The starting design is a 65-residue minibinder that lays two helices across the strands of its target, a bacterial SnoaL-like domain-containing protein.

Target: MVFQKFIDGIDTAFRDGDAGVDGKFAEARNVGILRDQYQALSRGDLDAAVELFHEDVELEITGPPAVPFLGRWRGRLDVKDAIQRNFGMLDAQTPEVHSVVAQGDLVVVVAHEQGRIRATGTPYSIHWVQIFTFRDGKLVRMREIVDGYAVESSIV

Starting design: MSEELTEEEKEEERERKRRQYRELKKVVKELKEELEEADGESEEEEAEFMKRFAKKFYEIVEEDD

A model of the two together, with the target as the first chain:
Amino acid sequence: MVFQKFIDGIDTAFRDGDAGVDGKFAEARNVGILRDQYQALSRGDLDAAVELFHEDVELEITGPPAVPFLGRWRGRLDVKDAIQRNFGMLDAQTPEVHSVVAQGDLVVVVAHEQGRIRATGTPYSIHWVQIFTFRDGKLVRMREIVDGYAVESSIV
Amino acid sequence: MSEELTEEEKEEERERKRRQYRELKKVVKELKEELEEADGESEEEEAEFMKRFAKKFYEIVEEDD
């Protein structure tokens, strides 16, 4: 699936919100790296995505127990495998950015996402917050908190 | 229709976004301090305060509902 609208939304949301100048160069640079990460993921180029990871990268996804892609992974290879597996569970992912906030070495993205569970075809609608920590120009930690997850009823 | 807002409406939206951004930035700063203080806490304890921060983020974003 192509995330181009979402990727364009990252820049727009950051630009519209950012009024501060303290740490602006480093914060804007981190947002740019994050955009590059999303671009690599959107085209399925996991090797390009891994190039942006710190060697000590950690991914953690938390949320309601029904969410099928929860977990914690450490290291470039395990995180790569987790991303590939998680994307394989989902179909027609359509994320939309609400806000992008940079503060020091953190970037926080607030979004909602619609899609389908691939195995069942059941539609879902979730909100998530992704919190990224950068170190030495690399992504060293990603935490995703899924909220309001409900497999939207397909019953009429 | 909503994409072709008046200039006055566009400016109001920009001001709203800047205000929201400042609030979110304050919350992210608090989160950073909590992460530094959470050194050595259990995974469950960390997950609980991250959930609280995620809720704060949602509340600020949805403020104009």

On helix 1, binder Y21, L24 and V28 pack against target V101, and L31 against target I131. On helix 2, binder A54, F57, Y58 and V61 cover a patch around target V110 and V129, while binder E43 and E46 pair with target arginines.

All structures and effects described here come from computation, and none has been measured. Each mutant is built from and compared with the template, the best design so far. Mutations are always in the binder.

## Mutant 1

E43 forms a salt bridge with target R72, E46 bridges target R141 and R143, and M50 packs on that R143. What do E43V, E46K and M50I do?

Prediction: Affinity is expected to fall sharply, and no reliable pose emerges. Removing two acids and placing a lysine near arginines probably spoils the charge match.

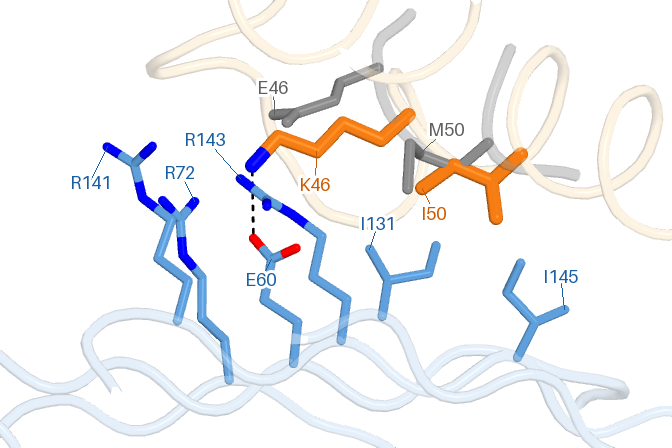
M50I and E46K near target R141 and R143, with old side chains gray, new ones orange and target residues blue. In every panel, a dashed line is a polar contact in that particular model; the text counts only contacts that most of the models share.

## Mutant 2

E43 pairs with target R72, Y58 makes backbone hydrogen bonds and packs broadly around target V129, and E62 grazes target H127. How do E43R, Y58A and E62R fare?

Prediction: The mutant comes out far behind, without a dependable pose. Arginine facing arginine and a gap left by the tyrosine could both contribute.

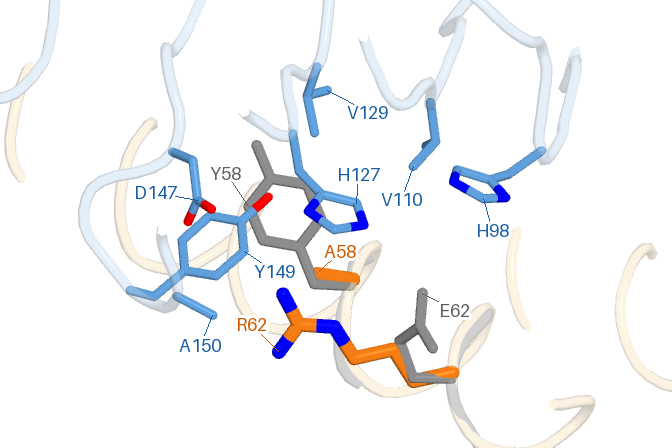
Y58A and E62R near target H127, V129 and D147.

## Mutant 3

Y58 packs on target V110, H127, W128, V129 and D147, whereas M1 and D65 have no steady contacts. What follows from M1S, Y58I and D65E?

Prediction: Predicted affinity is higher, and this becomes the template. I58 retains packing on target H127, V129 and D147, and binder E62 gains a hydrogen bond to that histidine. Tyrosine's backbone hydrogen bonds appear dispensable, and a compact branched side chain may fit better.

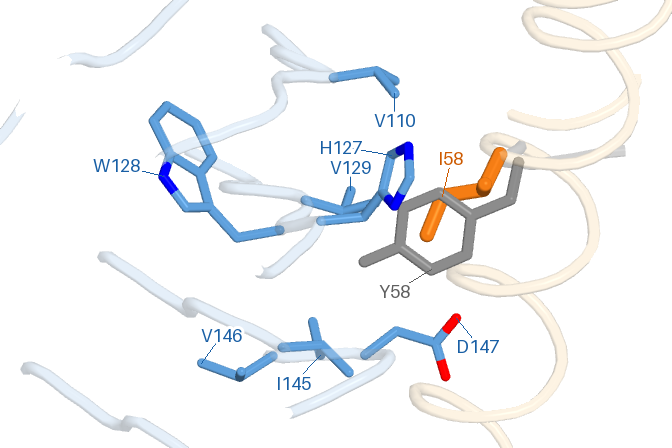
Y58I beside target H127, V129 and D147.

## Mutant 4

F57 rests on target V108, V110 and V129, R18 brushes target G17, and E36 has no lasting partner. How does the calculation treat R18K, E36D and F57L?

Prediction: It favors them, and all three are carried forward. L57 keeps only target V129, while binder K32 reaches target Q103 and binder L35 reaches target L106. The smaller leucine may let the helices settle differently, though its effect is not isolated.

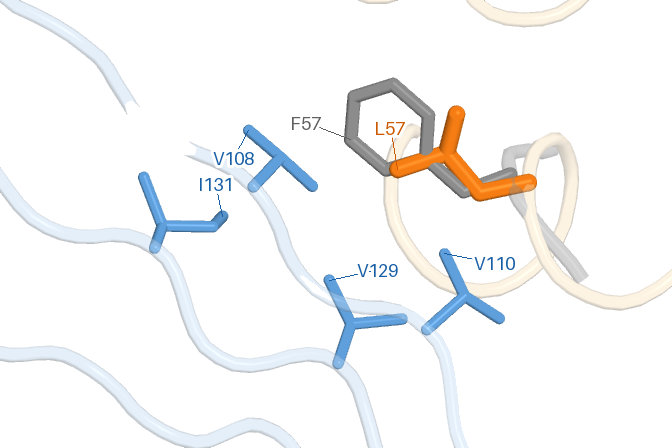
F57L among target V108, V110 and V129.

## Mutant 5

Y21 touches target G17, D18 and V101, E62 hydrogen-bonds to target H127, and A47 is unengaged. What happens with Y21F, A47R and E62K?

Prediction: These mutations are expected to enhance affinity and join the template. F21 stays on target V101. R47 forms a salt bridge with target E60, despite nearby target R72, and K62 forms one with target D147. The two new charge pairs plausibly explain the gain.

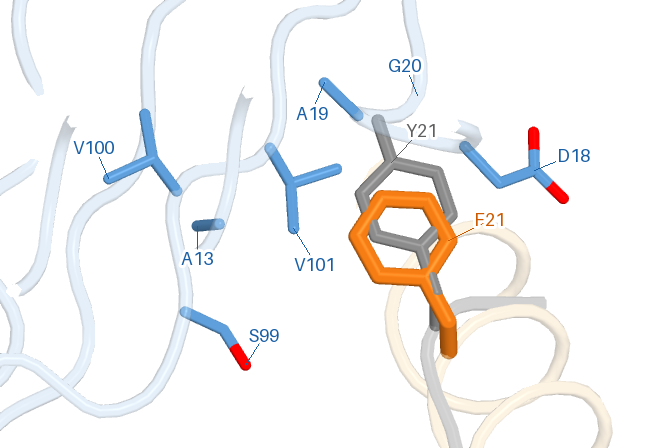
Y21F near target D18 and V101.

## Mutant 6

F21 packs on target V101, L31 lies against target L106 and I131, and E65 hydrogen-bonds to target H127. Where do F21H, L31M and E65Q leave the design?

Prediction: It comes out behind the template. H21 shifts to target G17, M31 keeps only target I131, and Q65 loses the hydrogen bond. Thinner hydrophobic packing is one likely cause.

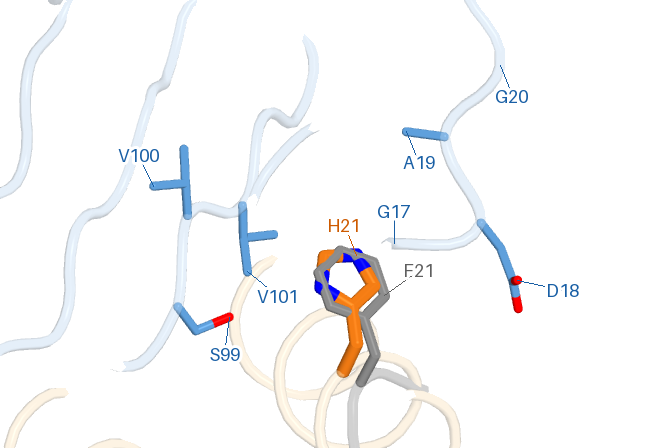
F21H near target G17 and V101.

## Mutant 7

M50 packs on target I131 and R143, while T6 and K10 lack steady partners. What is the effect of T6S, K10R and M50E?

Prediction: Expected affinity barely moves, so the template stays. E50 keeps both contacts and adds a salt bridge to target R143. The cost of partly burying a charge may cancel that benefit.

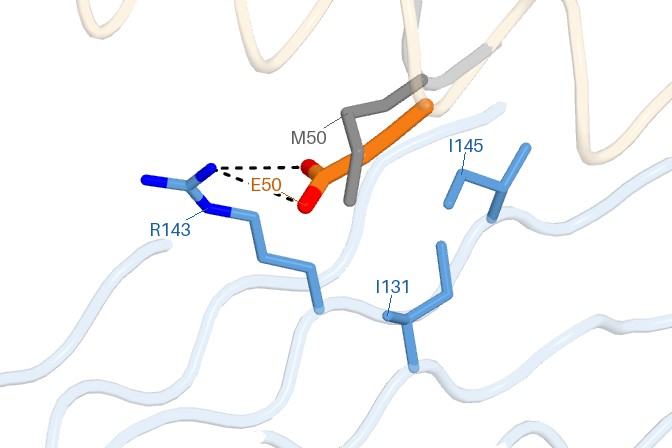
M50E beside target I131 and R143.

## Mutant 8

Neither E4 nor D39 holds a target contact, and M50 lies on target I131 and R143. How do E4G, D39E and M50E compare?

Prediction: The calculation has no real preference, and the template is retained. G4 and E39 remain unengaged, and E50 again bridges target R143. That arginine already pairs with binder E46, so another acid may add little.

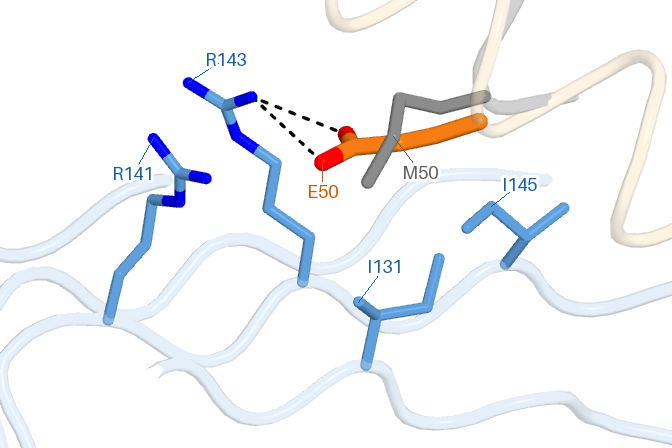
M50E near target I131, R141 and R143.

## Mutant 9

L57 sits on target V110 and V129, M50 meets target I131 and R143, and E33 is free. What comes of E33K, M50E and L57I?

Prediction: The mutant is roughly level with the template and is not adopted. E50 behaves as before, and I57 covers the same two valines, suggesting that either aliphatic shape fits there.

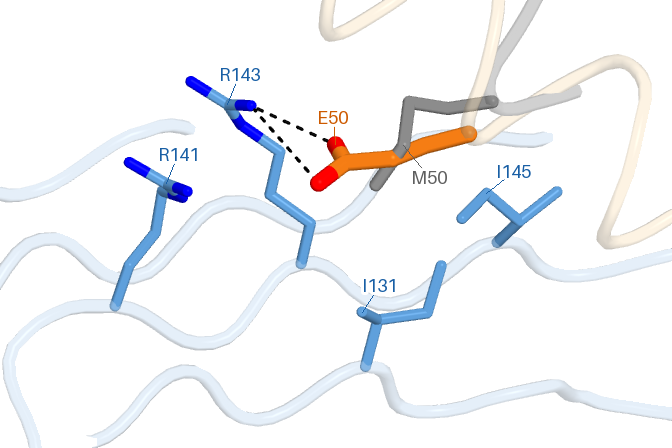
M50E with target I131, R143 and I145.

## Mutant 10

F21 contacts target V101, I58 packs on target H127, V129 and D147, and D64 has no steady partner. What do F21Y, I58K and D64W bring?

Prediction: Predicted affinity is much lower. Y21 hydrogen-bonds to target G17 and D18, and W64 finds target H98, S99 and V110. However, K58 retains only target D147, and binder A54 leaves target V129. Uncovering that valine may outweigh the additions.

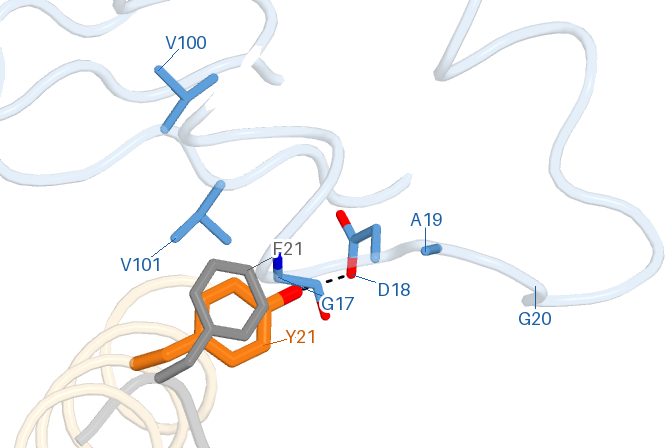
F21Y near target G17, D18 and V101.

## Mutant 11

L31 packs on target L106 and I131, R47 pairs with target E60, and K62 with target D147. How does the design respond to L31D, R47W and K62H?

Prediction: The calculation strongly disfavors it. D31 makes no steady contact, W47 lies on target T62 and G63, and H62 hydrogen-bonds to target H127. Both charge pairs vanish, as do those of binder E46. Aspartate is probably also a poor partner for a hydrophobic patch.

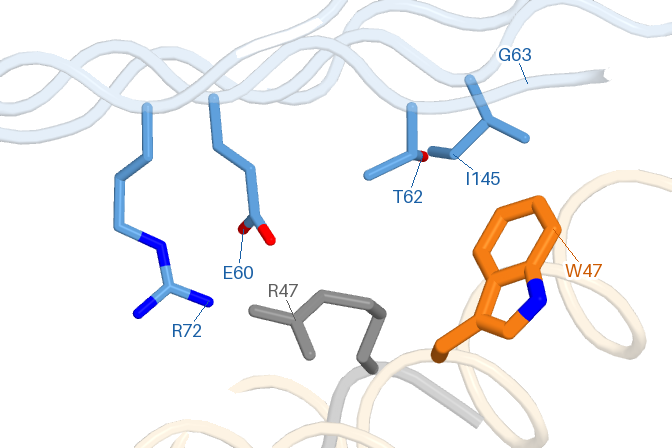
R47W near target E60, T62 and G63.

## Mutant 12

L24 skims target S99 and V101, while L31 and M50 share target I131. What results from L24Q, L31D and M50Q?

Prediction: A large drop in affinity is expected, and the model cannot place the binder with confidence. Turning three nonpolar side chains polar likely undermines the hydrophobic face.

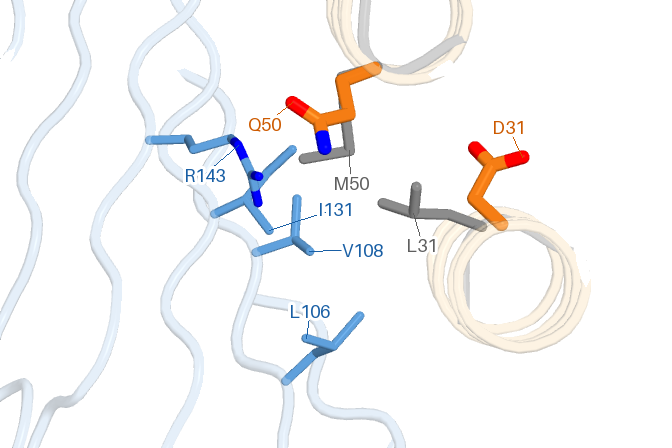
M50Q and L31D overlaid on the template's pose, near target L106, I131 and R143.

## Mutant 13

K29 leans on target Q103, L57 on target V110 and V129, and V61 on target H98 and V110. How do K29E, L57Q and V61T perform?

Prediction: They are expected to reduce affinity. E29 and T61 preserve their contacts, but Q57 loses target V129. Polar groups probably suit this valine-rich surface less well.

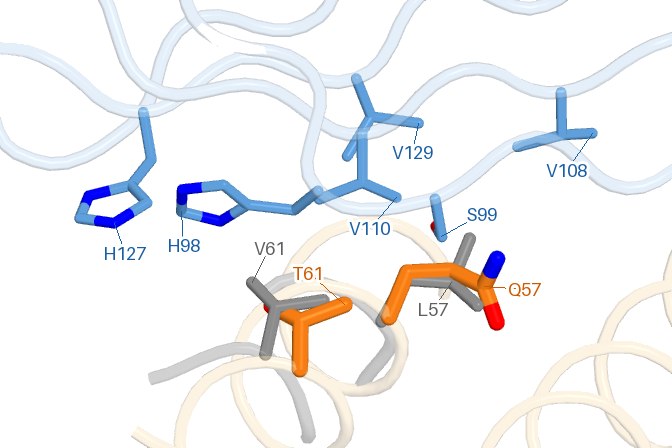
V61T and L57Q near target H98, V110 and V129.

## Mutant 14

K25 packs on target V101, V61 meets target H98 and V110, and E65 hydrogen-bonds to target H127. What changes with K25L, V61T and E65Y?

Prediction: Predicted affinity is lower. L25 and T61 keep their partners, but Y65 makes no steady contact and binder L57 slips off target V110. Both losses echo mutant 6 and may matter here too.

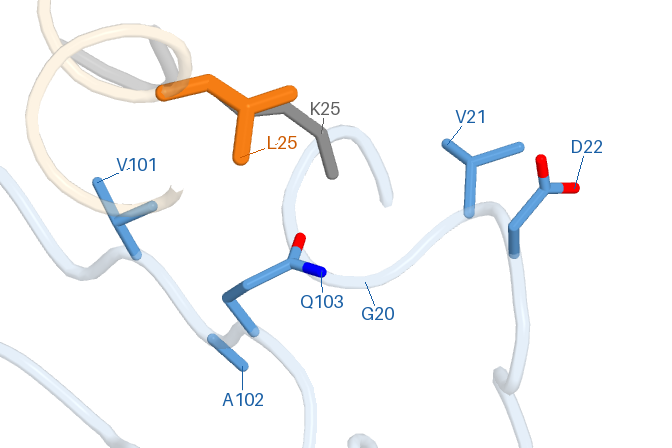
K25L beside target V101 and Q103.

## Mutant 15

K25 touches target V101, M50 covers target I131 and R143, and I58 rests on target H127, V129 and D147. Where do K25L, M50A and I58H lead?

Prediction: The mutant falls far behind, with no trustworthy pose. K25L also appears in the milder decline of mutant 14, so suspicion falls on shortening residue 50 and making residue 58 polar.

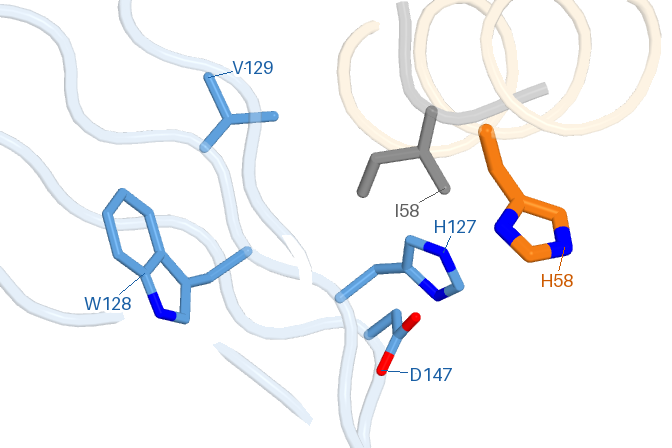
I58H near target H127, V129 and D147.

## Mutant 16

F21 lies on target V101, M50 on target I131 and R143, and D64 is unengaged. What is the outcome of F21L, M50E and D64G?

Prediction: Computed affinity is essentially unchanged, and the template stands. L21 moves to target D16, so phenylalanine seems replaceable. E50 again bridges target R143, perhaps offsetting the salt bridges lost by binder E43 and E46.

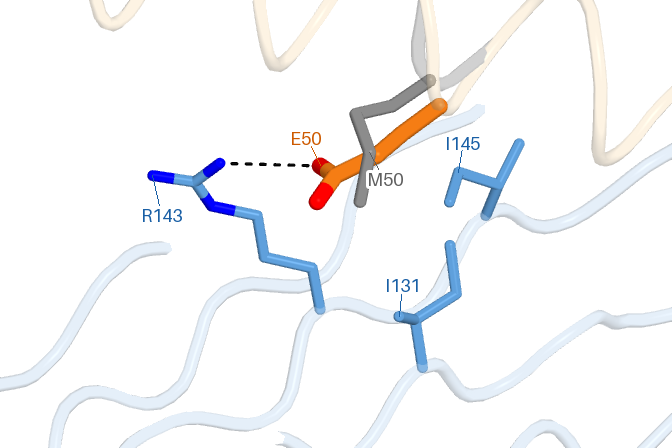
M50E next to target I131 and R143.

## Mutant 17

K25, K29 and L35 pack on target V101, Q103 and L106, respectively. How do K25R, K29Q and L35K affect the design?

Prediction: The calculation heavily disfavors the combination. R25 trades the valine for a salt bridge with target D18, Q29 hydrogen-bonds to target Q103, and K35 only grazes target L106 and T133. The new polar bonds apparently cannot replace the lost packing.

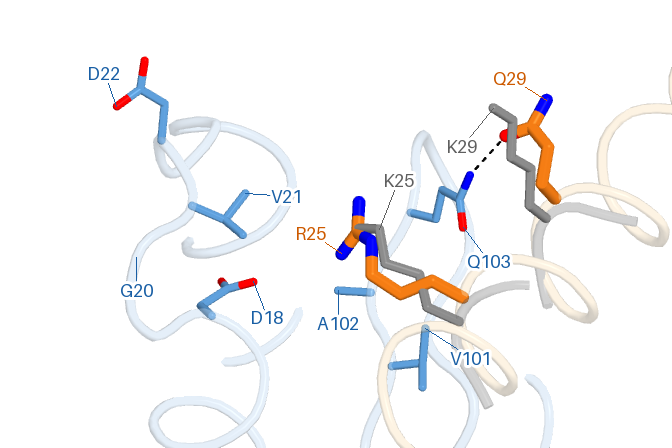
K25R and K29Q near target D18, V101 and Q103.

## Mutant 18

L24 lightly touches target S99 and V101, K25 packs on that valine, and I58 meets target H127, V129 and D147. What do L24V, K25W and I58M produce?

Prediction: Expected affinity is far lower. V24 packs on target S99 and V101, W25 adds target Q103, and M58 leaves target H127 but gains target W128, I145 and V146. These broader contacts do not explain the decline.

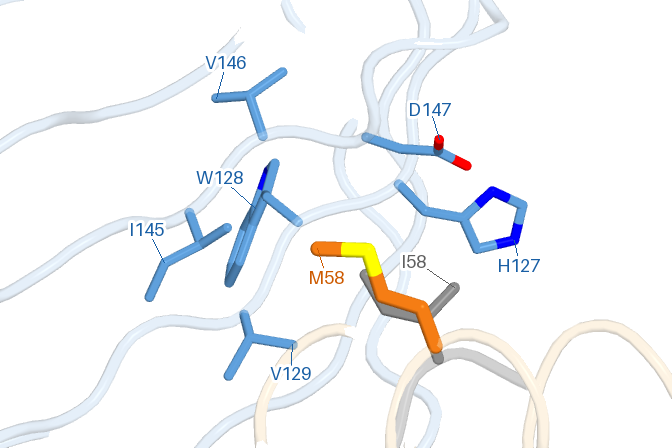
I58M among target W128, V129, I145 and D147.

## Mutant 19

L31 fits against target L106 and I131, R47 bridges target E60, and E65 hydrogen-bonds to target H127. What is expected of L31W, R47A and E65D?

Prediction: This mutant trails the template by a wide margin. A47 and D65 lose their partners. W31 keeps both of its own, but its bulk may be what displaces binder L35 from target L106.

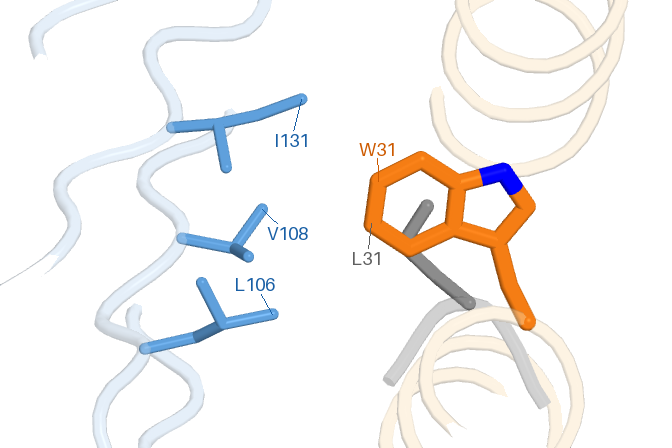
L31W beside target L106, V108 and I131.

## What the target wants

The best design overall is mutant 5, which carries M1S, R18K, Y21F, E36D, A47R, F57L, Y58I, E62K and D65E. It has a confidently modelled interface and comes out far ahead of the start in the prediction.

Final design: SSEELTEEEKEEERERKKRQFRELKKVVKELKEELDEADGESEEEEREFMKRFAKKLIEIVKEDE

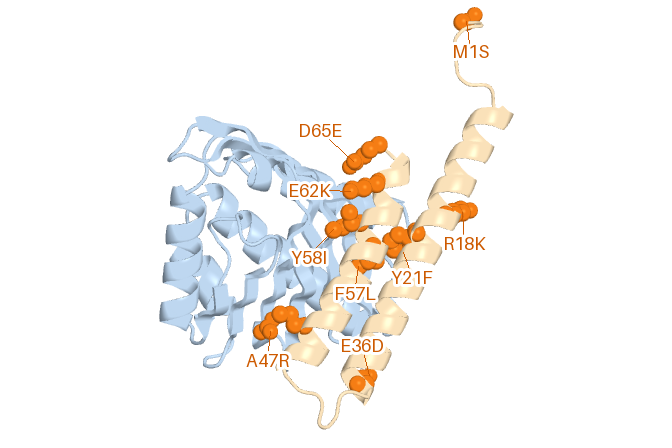
The final complex, with the target pale blue, the binder pale orange and side chains that differ from the start as orange spheres.

Because mutations come in groups, single-position preferences are inferences. The predictions favor a hydrophobic center of moderately sized side chains. Binder F21 and V28 cover target V101, and binder L31 and L35 cover target L106. Binder A54, leucine or isoleucine at 57, I58 and V61 cover the patch around target V110 and V129. Position 50, against target I131 and R143, accepts methionine or glutamate.

Around this center, the predictions favor complementary charges: binder E43 and E46 for target R72, R141 and R143, and binder K32, R47 and K62 for target D105, E60 and D147, respectively. Binder E65 adds a hydrogen bond to target H127.

They disfavor designs that reverse the acids at binder 43 and 46, remove R47, replace K25 or L31, or put charged or strongly polar side chains at 35, 57 or 58. Extra contacts alone are a poor guide, and even nonpolar alanine or methionine at 58 appears only in strongly disfavored mutants.